The binder covered a surface of the target, a VOC family protein from Endozoicomonas, made up of one face of a helix, the strands and a short loop beside it, and the extended C-terminal tail. All structures and binding effects described here were predicted in silico, not measured.

Target sequence: MIAENLFGPVRQWGFLVKDLDHAMSQWHDVMGVGPWWGYRNVPLETEVNGKAYEVRMDVGLAFQNGVQIELIQQTNNVPSPYSDFFLHSDEKQVFHQIAFFAPDIELALEKARNAGLVEVGLCKTPLQRFYYLNAPWLGNTVIELMEVNDSFVSGYEFCAREAASWDGSNPYRLISL

Starting minibinder, 79 residues: DEALPPIYYLFFQLSFAVEVLSDVDPDYSVDDFLDELESLDDDDLEEAMELAMDFMRRSNASREDLRELIEKIREIIDR

Structure prediction before any mutation:
């Protein structure tokens, strides 16, 4: 018996990193993943254990054959959905999240709860929410539900197509905020 | 009729970077900017999209570079 495909296709593999520039260079030089878009000094409202914090982070975004790779370096020392992943590890990069689009975030959250997934973090921007979910069978891997609209999806798909036709020029395209 | 992904994706993903828009105009929100983009006729929107796509294809950008892009797009909006 096959369970329902709960959230559709994987849209992103997300990693936490201690040095974003080094991590992007390894993905580029070793795996041929690029170009890298993203942002430095992103302010993000997060909630953990019922408390809100402003996380500051540097983020890299690229595409591997149509699926987004996200690299996240938290740069300030506040509690966050990311902060515990390095507490007992000397690793420079850890796998954190598998992400899905959720155009109807409330329906996606209901499906997640019925499947035994529990919220472990929430990130907010003025325009969208990102929910982090976990369950015992997932270990430390997080499921991310990204609240999206047609504009977000179209932008994601534009960047994926740009990456597919990329000639290797200008491999790093981050915006410093 | 086609989606407007490059410019909306850039500013949608930067919605938390409201500070850049407030540097351009302190009373000007991300929602105001997006509403104005939706009001452009096809030729003006194509010009704004070309600026955004060119920006997204360049090397790393500073906050000032982003401010300059926003100002150029607002000049299209205001003409």

At the start, the binder's first helix laid P6, Y8, Y9 and F12 along the target helix, while F16 in its second helix rested on the strands. Binder R57 formed a salt bridge with target E162, and the following loop hydrogen-bonded to the target's tail. Each round tested one or more swaps on the incumbent, the best design so far, and only improvements were carried forward. Residues below are the binder's unless assigned to the target.

Round 1 tried A61L, and its predicted effect on binding was unfavorable. In the loop between the fourth and fifth helices, A61 had paired its backbone with those of target L174 and S176. Leucine reached target I175 but gave up the L174 bond, while N60 lost its hold on target Y172 and S59 its bond to target N170. The larger side chain probably pushed the loop out of alignment with the tail.

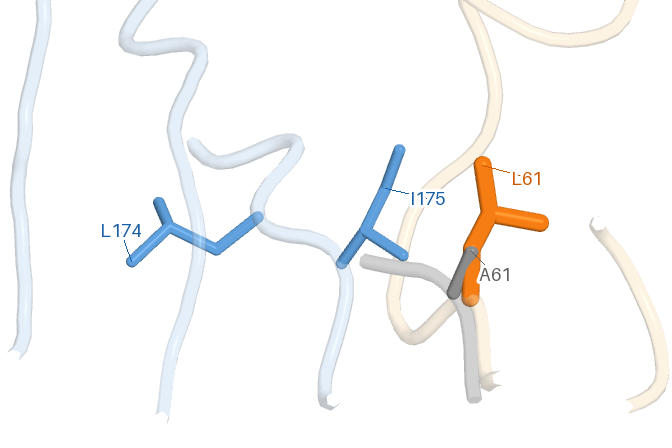
A61L beside target L174 and I175, with the old side chain in gray, the new one in orange and target residues in blue. Dashes in these pictures mark polar contacts in a single prediction; some don't hold up in repeat predictions, and the text doesn't count them.

In round 2, A17Y/S59I/N60I/L66I severely impaired modelled binding. The variant could not be placed reliably on the target, so its contacts were unknown. Isoleucine cannot make the side-chain hydrogen bonds that S59 had offered target N170 and N60 had offered the backbone of target R173 and L174. That may have loosened the tail, although the swaps in the second and fifth helices could also have contributed.

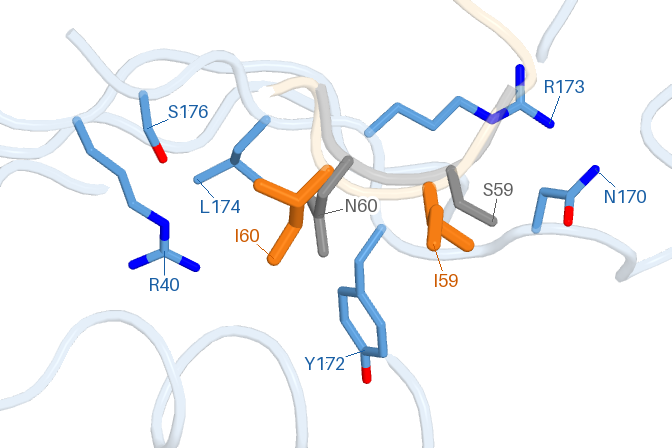
N60I and S59I with target R40, N170, Y172, R173, L174 and S176.

The affinity of round 3's Q13I/F16T/V30M/R57W variant was estimated to be far below the incumbent's. Again, no dependable binding geometry emerged. Previously, Q13 had leaned on target Y39, F16 had covered target V42, T125 and L177, and R57 had paired with target E162. Losing an aromatic ring and a complementary charge together plausibly weakened separate parts of the interface.

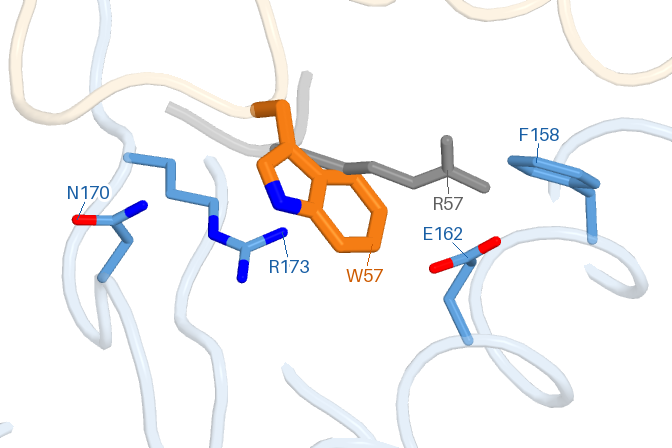
R57W with target F158, E162, N170 and R173.

Round 4 tested L4K, whose computed effect was essentially null. Neither leucine nor lysine made lasting contact with the target from this spot in the N-terminal loop, which probably explains why the added charge mattered so little.

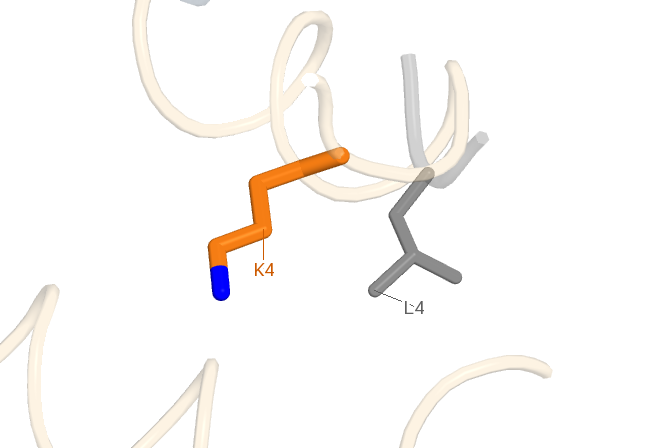
L4K, with the old binder laid onto the new pose and no target residue close enough to draw.

Introduced in round 5, S59G left predicted binding about the same. Glycine only grazed the tail and gave up serine's hydrogen bond to target N170, while M56 and N60 lost bonds to target R173. The serine hydroxyl therefore seemed dispensable, and its lost bond was unlikely to explain round 1 alone.

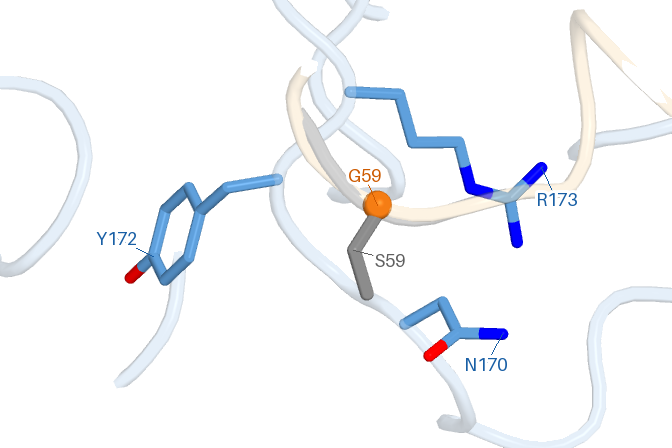
S59G with target N170, Y172 and R173.

For F12Q/E19D/A61L/L66V in round 6, estimated affinity was lower than the incumbent's. Q12 stayed against target L127 and F152 and added hydrogen bonds, V66 still met target I175, and position 19 remained unengaged. As in round 1, the loop carrying L61 lost its backbone pairing with target Y172 and L174. That made A61L a likely contributor, though the cost of removing the F12 ring could not be separated out.

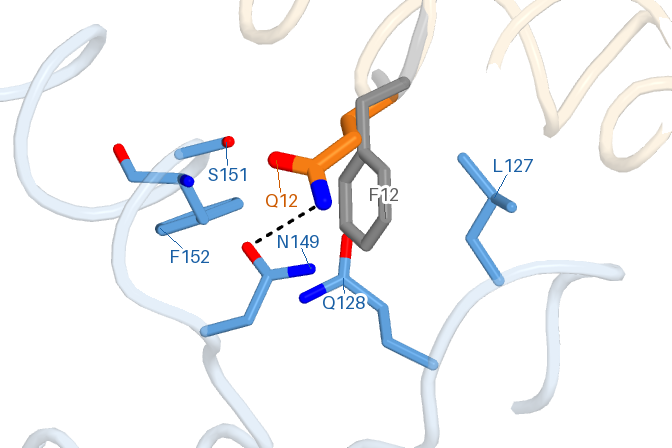
F12Q with target L127, Q128, N149, S151 and F152.

In round 7, the predicted effect of Q13R was neutral. At the end of the first helix, arginine kept the contact with target Y39 and added a backbone hydrogen bond to it. Meanwhile F12 slipped off target N149, and F16 traded target L177 for L44. The gains and losses may have cancelled.

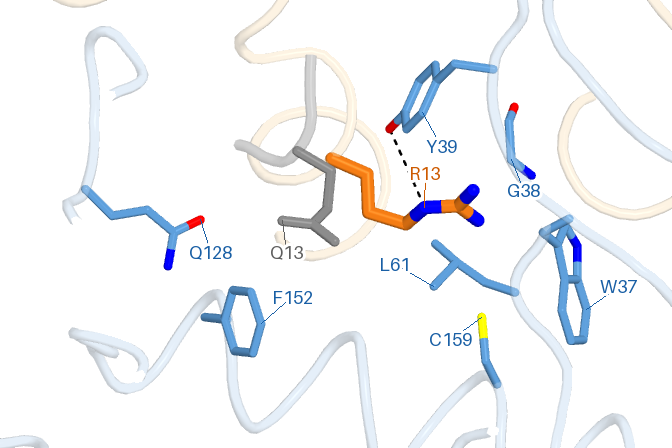
Q13R among target residues including W37, Y39 and F152.

Round 8 introduced P5Y, which boosted modelled binding. Proline, near the start of the first helix, had made no sustained contact, whereas tyrosine lay against S154 and F158 on the target helix. Its ring probably extended the buried surface by giving the target's phenylalanine an aromatic partner. This variant became the incumbent.

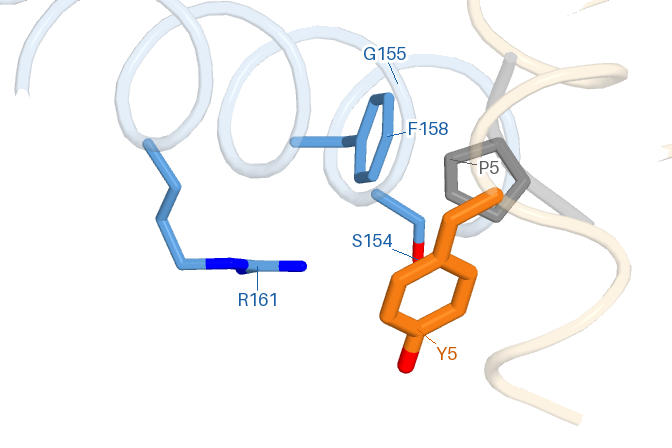
P5Y with target S154, G155, F158 and R161.

The A61S variant of round 9 had an estimated affinity close to the incumbent's. Unlike leucine, serine preserved both backbone bonds, to target L174 and S176. This suggested that the position worked through its main chain and accommodated a small side chain.

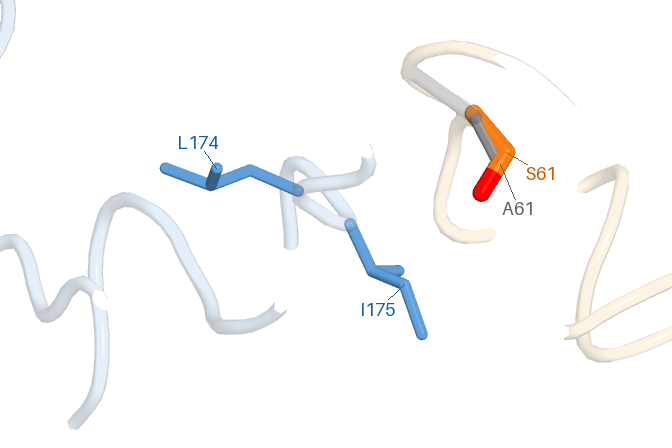
A61S with target L174 and I175.

Round 10 tried N60E, with no appreciable effect on computed binding. Glutamate kept the loop's backbone pairing with target Y172 and formed a salt bridge with target R40. However, it lost asparagine's hydrogen bonds to the backbone of target R173 and L174 and approached the like charge of target D21, which may have offset the new attraction.

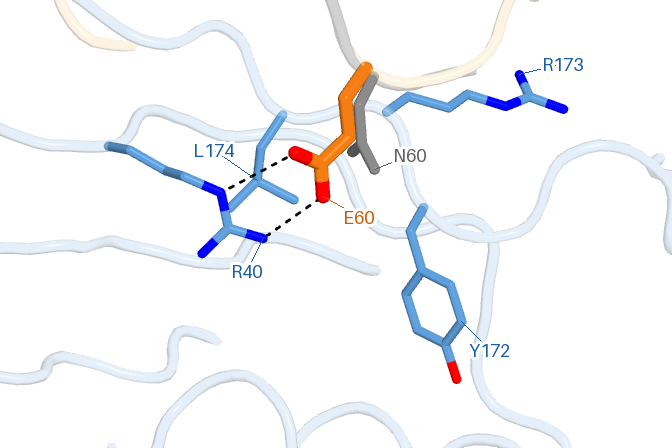
N60E with target R40, Y172, R173 and L174.

In round 11, F16I/V18S/E19R/R57N sharply weakened predicted binding. F16 had spanned target Y39, V42, L44 and T125, but the smaller isoleucine reached only Y39. R19 found a salt bridge with target E54 while coming near the positive target R56, and N57 forfeited the bridge to target E162. Reduced coverage of the strands and the lost charge pair were both plausible causes.

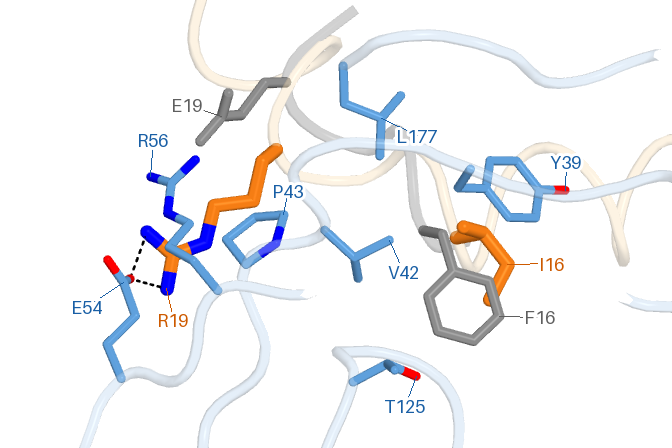
F16I and E19R among target residues including Y39, V42, E54, R56 and T125.

Round 12 tested Y9F, and its predicted effect was favorable. Without its hydroxyl, this first-helix ring still sat against target W37 and C159, a largely nonpolar patch where burying a polar group may have been costly. Elsewhere, S15 and F16 gained backbone bonds to target Y39 and Y5 reached target R161, although V30 and L66 lost contacts. Y9F joined P5Y in the incumbent.

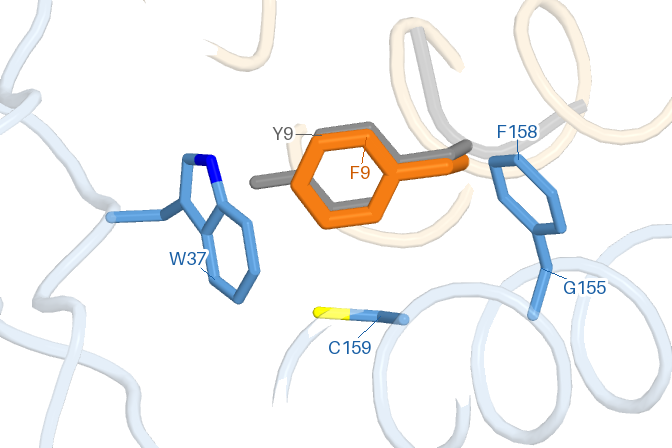
Y9F with target W37, G155, F158 and C159.

Swapped in alone in round 13, R57N impaired modelled binding. From the fourth helix, asparagine retained the backbone bond to target N170 and engaged target R173, but it was short and uncharged and could not replace the salt bridge to target E162. That charge pair appeared to be worth more than the new hydrogen bond.

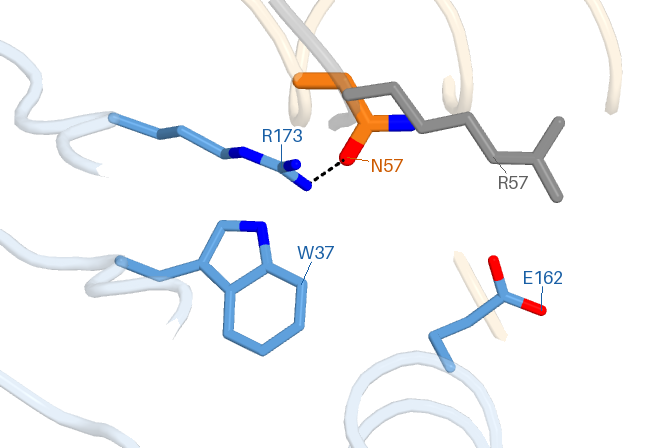
R57N with target W37, E162 and R173.

The estimated affinity of round 14's Y8N variant was lower than the incumbent's. Tyrosine had stretched across S151 and S154 of the target helix, whereas asparagine met only S151. The backbone bonds from S15 and F16 to target Y39 also disappeared. A broad ring seemed useful here even against small polar residues.

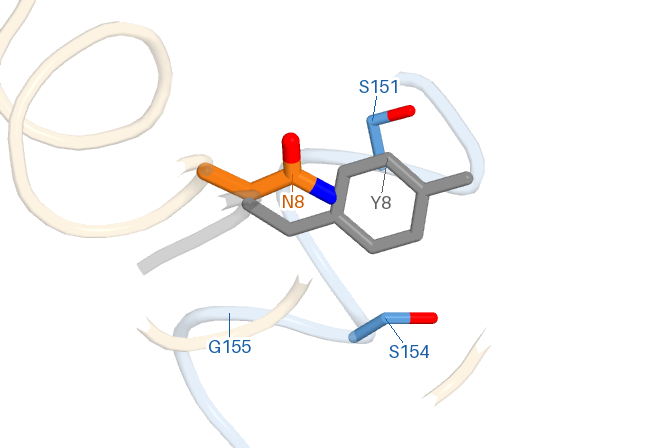
Y8N with target S151, S154 and G155.

Round 15 combined Y8N/S15Y/F16H/M53Y, and the computed effect was strongly unfavorable. F16 had touched target Y39, V42, P43, L44, T125 and P126, but the more polar histidine met only target V42 and L177. Y15 settled on target P126 and L127 as V18 and E19 lost contact with P126, while Y53 stayed on target F158. Since Y8N alone had cost less, disruption around the second helix probably added to the damage.

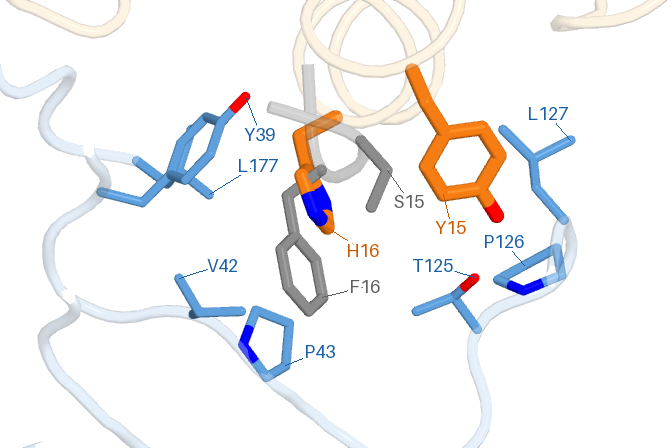
F16H and S15Y among target residues including Y39, V42, P126, L127 and L177.

Round 16 returned to N60E, which this time reduced predicted binding. The local trade was much as in round 10: a salt bridge with target R40, at the price of hydrogen bonds to the tail and closeness to target D21. Now, however, S15 and F16 also lost the bonds to target Y39 that had arrived with Y9F. The contacts did not settle the cause, but the swap's effect apparently depended on the surrounding sequence.

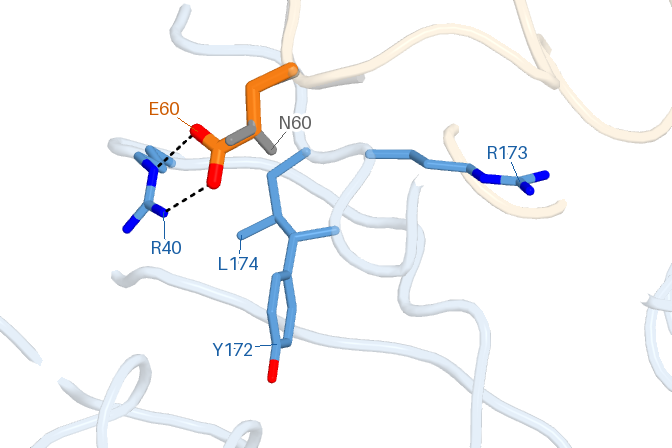
N60E with target R40, Y172, R173 and L174.

In round 17, the affinity of Y5E/E19T/D25Q/S59G was estimated to be higher than the incumbent's. E5 stayed against target F158 and formed a salt bridge with target R161, which tyrosine had merely touched. T19 only brushed target P126, G59 skimmed the tail, and loop position 25 remained out of contact. The new charge pair was a plausible source of the gain, but no variant isolated it. The backbone bonds from L14, S15 and F16 to target Y39 vanished, suggesting they were not essential. All four swaps were carried forward.

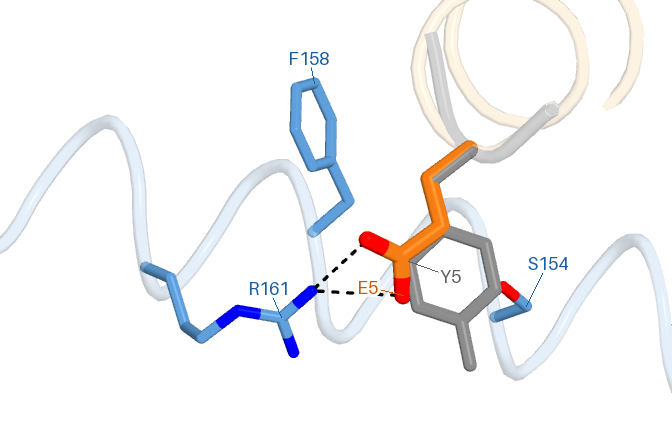
Y5E with target S154, F158 and R161.

Round 18 retested A61S, and its predicted effect was again negligible. Serine maintained the backbone pairing with target L174 and S176 without adding a contact, so alanine stayed.

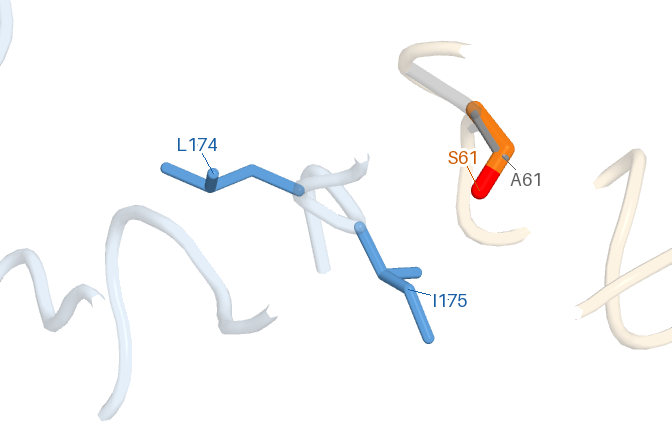
A61S with target L174 and I175.

The best design overall was the one from round 17, which differed from the start by P5E/Y9F/E19T/D25Q/S59G. It was predicted to bind far better than the starting design, and its interface was modelled with confidence.

Final sequence: DEALEPIYFLFFQLSFAVTVLSDVQPDYSVDDFLDELESLDDDDLEEAMELAMDFMRRGNASREDLRELIEKIREIIDR

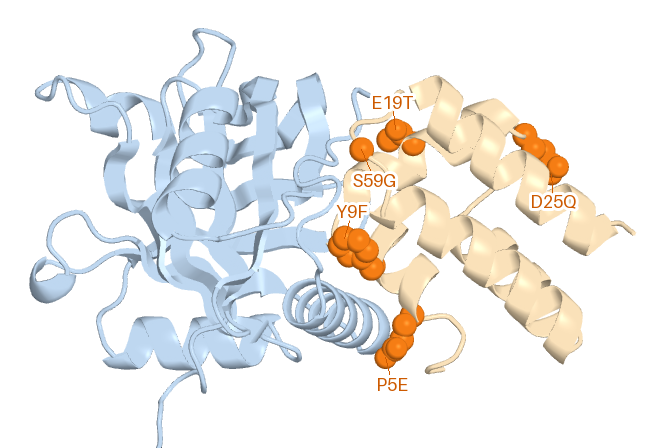
The whole final complex, with the target in pale blue, the binder in pale orange and side chains that differ from the start as orange spheres.

Taken together, the predictions favored an aromatic center flanked by complementary charges. Along the target helix, that meant tyrosine at binder position 8 and phenylalanine at 9, the latter against target W37 and C159. F12 against target L127 and F152, and F16 across the strands, also appeared to carry the interface, though they were only replaced alongside other swaps. Arginine at 57 suited target E162. Position 5 did better with a side chain that reached target F158, and the best design used a glutamate that also paired with target R161.

Along the target's tail, the predictions favored intact backbone pairing, with asparagine at 60, alanine or serine at 61, and serine or glycine at 59. They argued against a bulky leucine at 61, a negative charge at 60, removing the positive charge at 57, and replacing the rings at 8 or 16 with smaller side chains, even when the replacement offered a new contact of its own.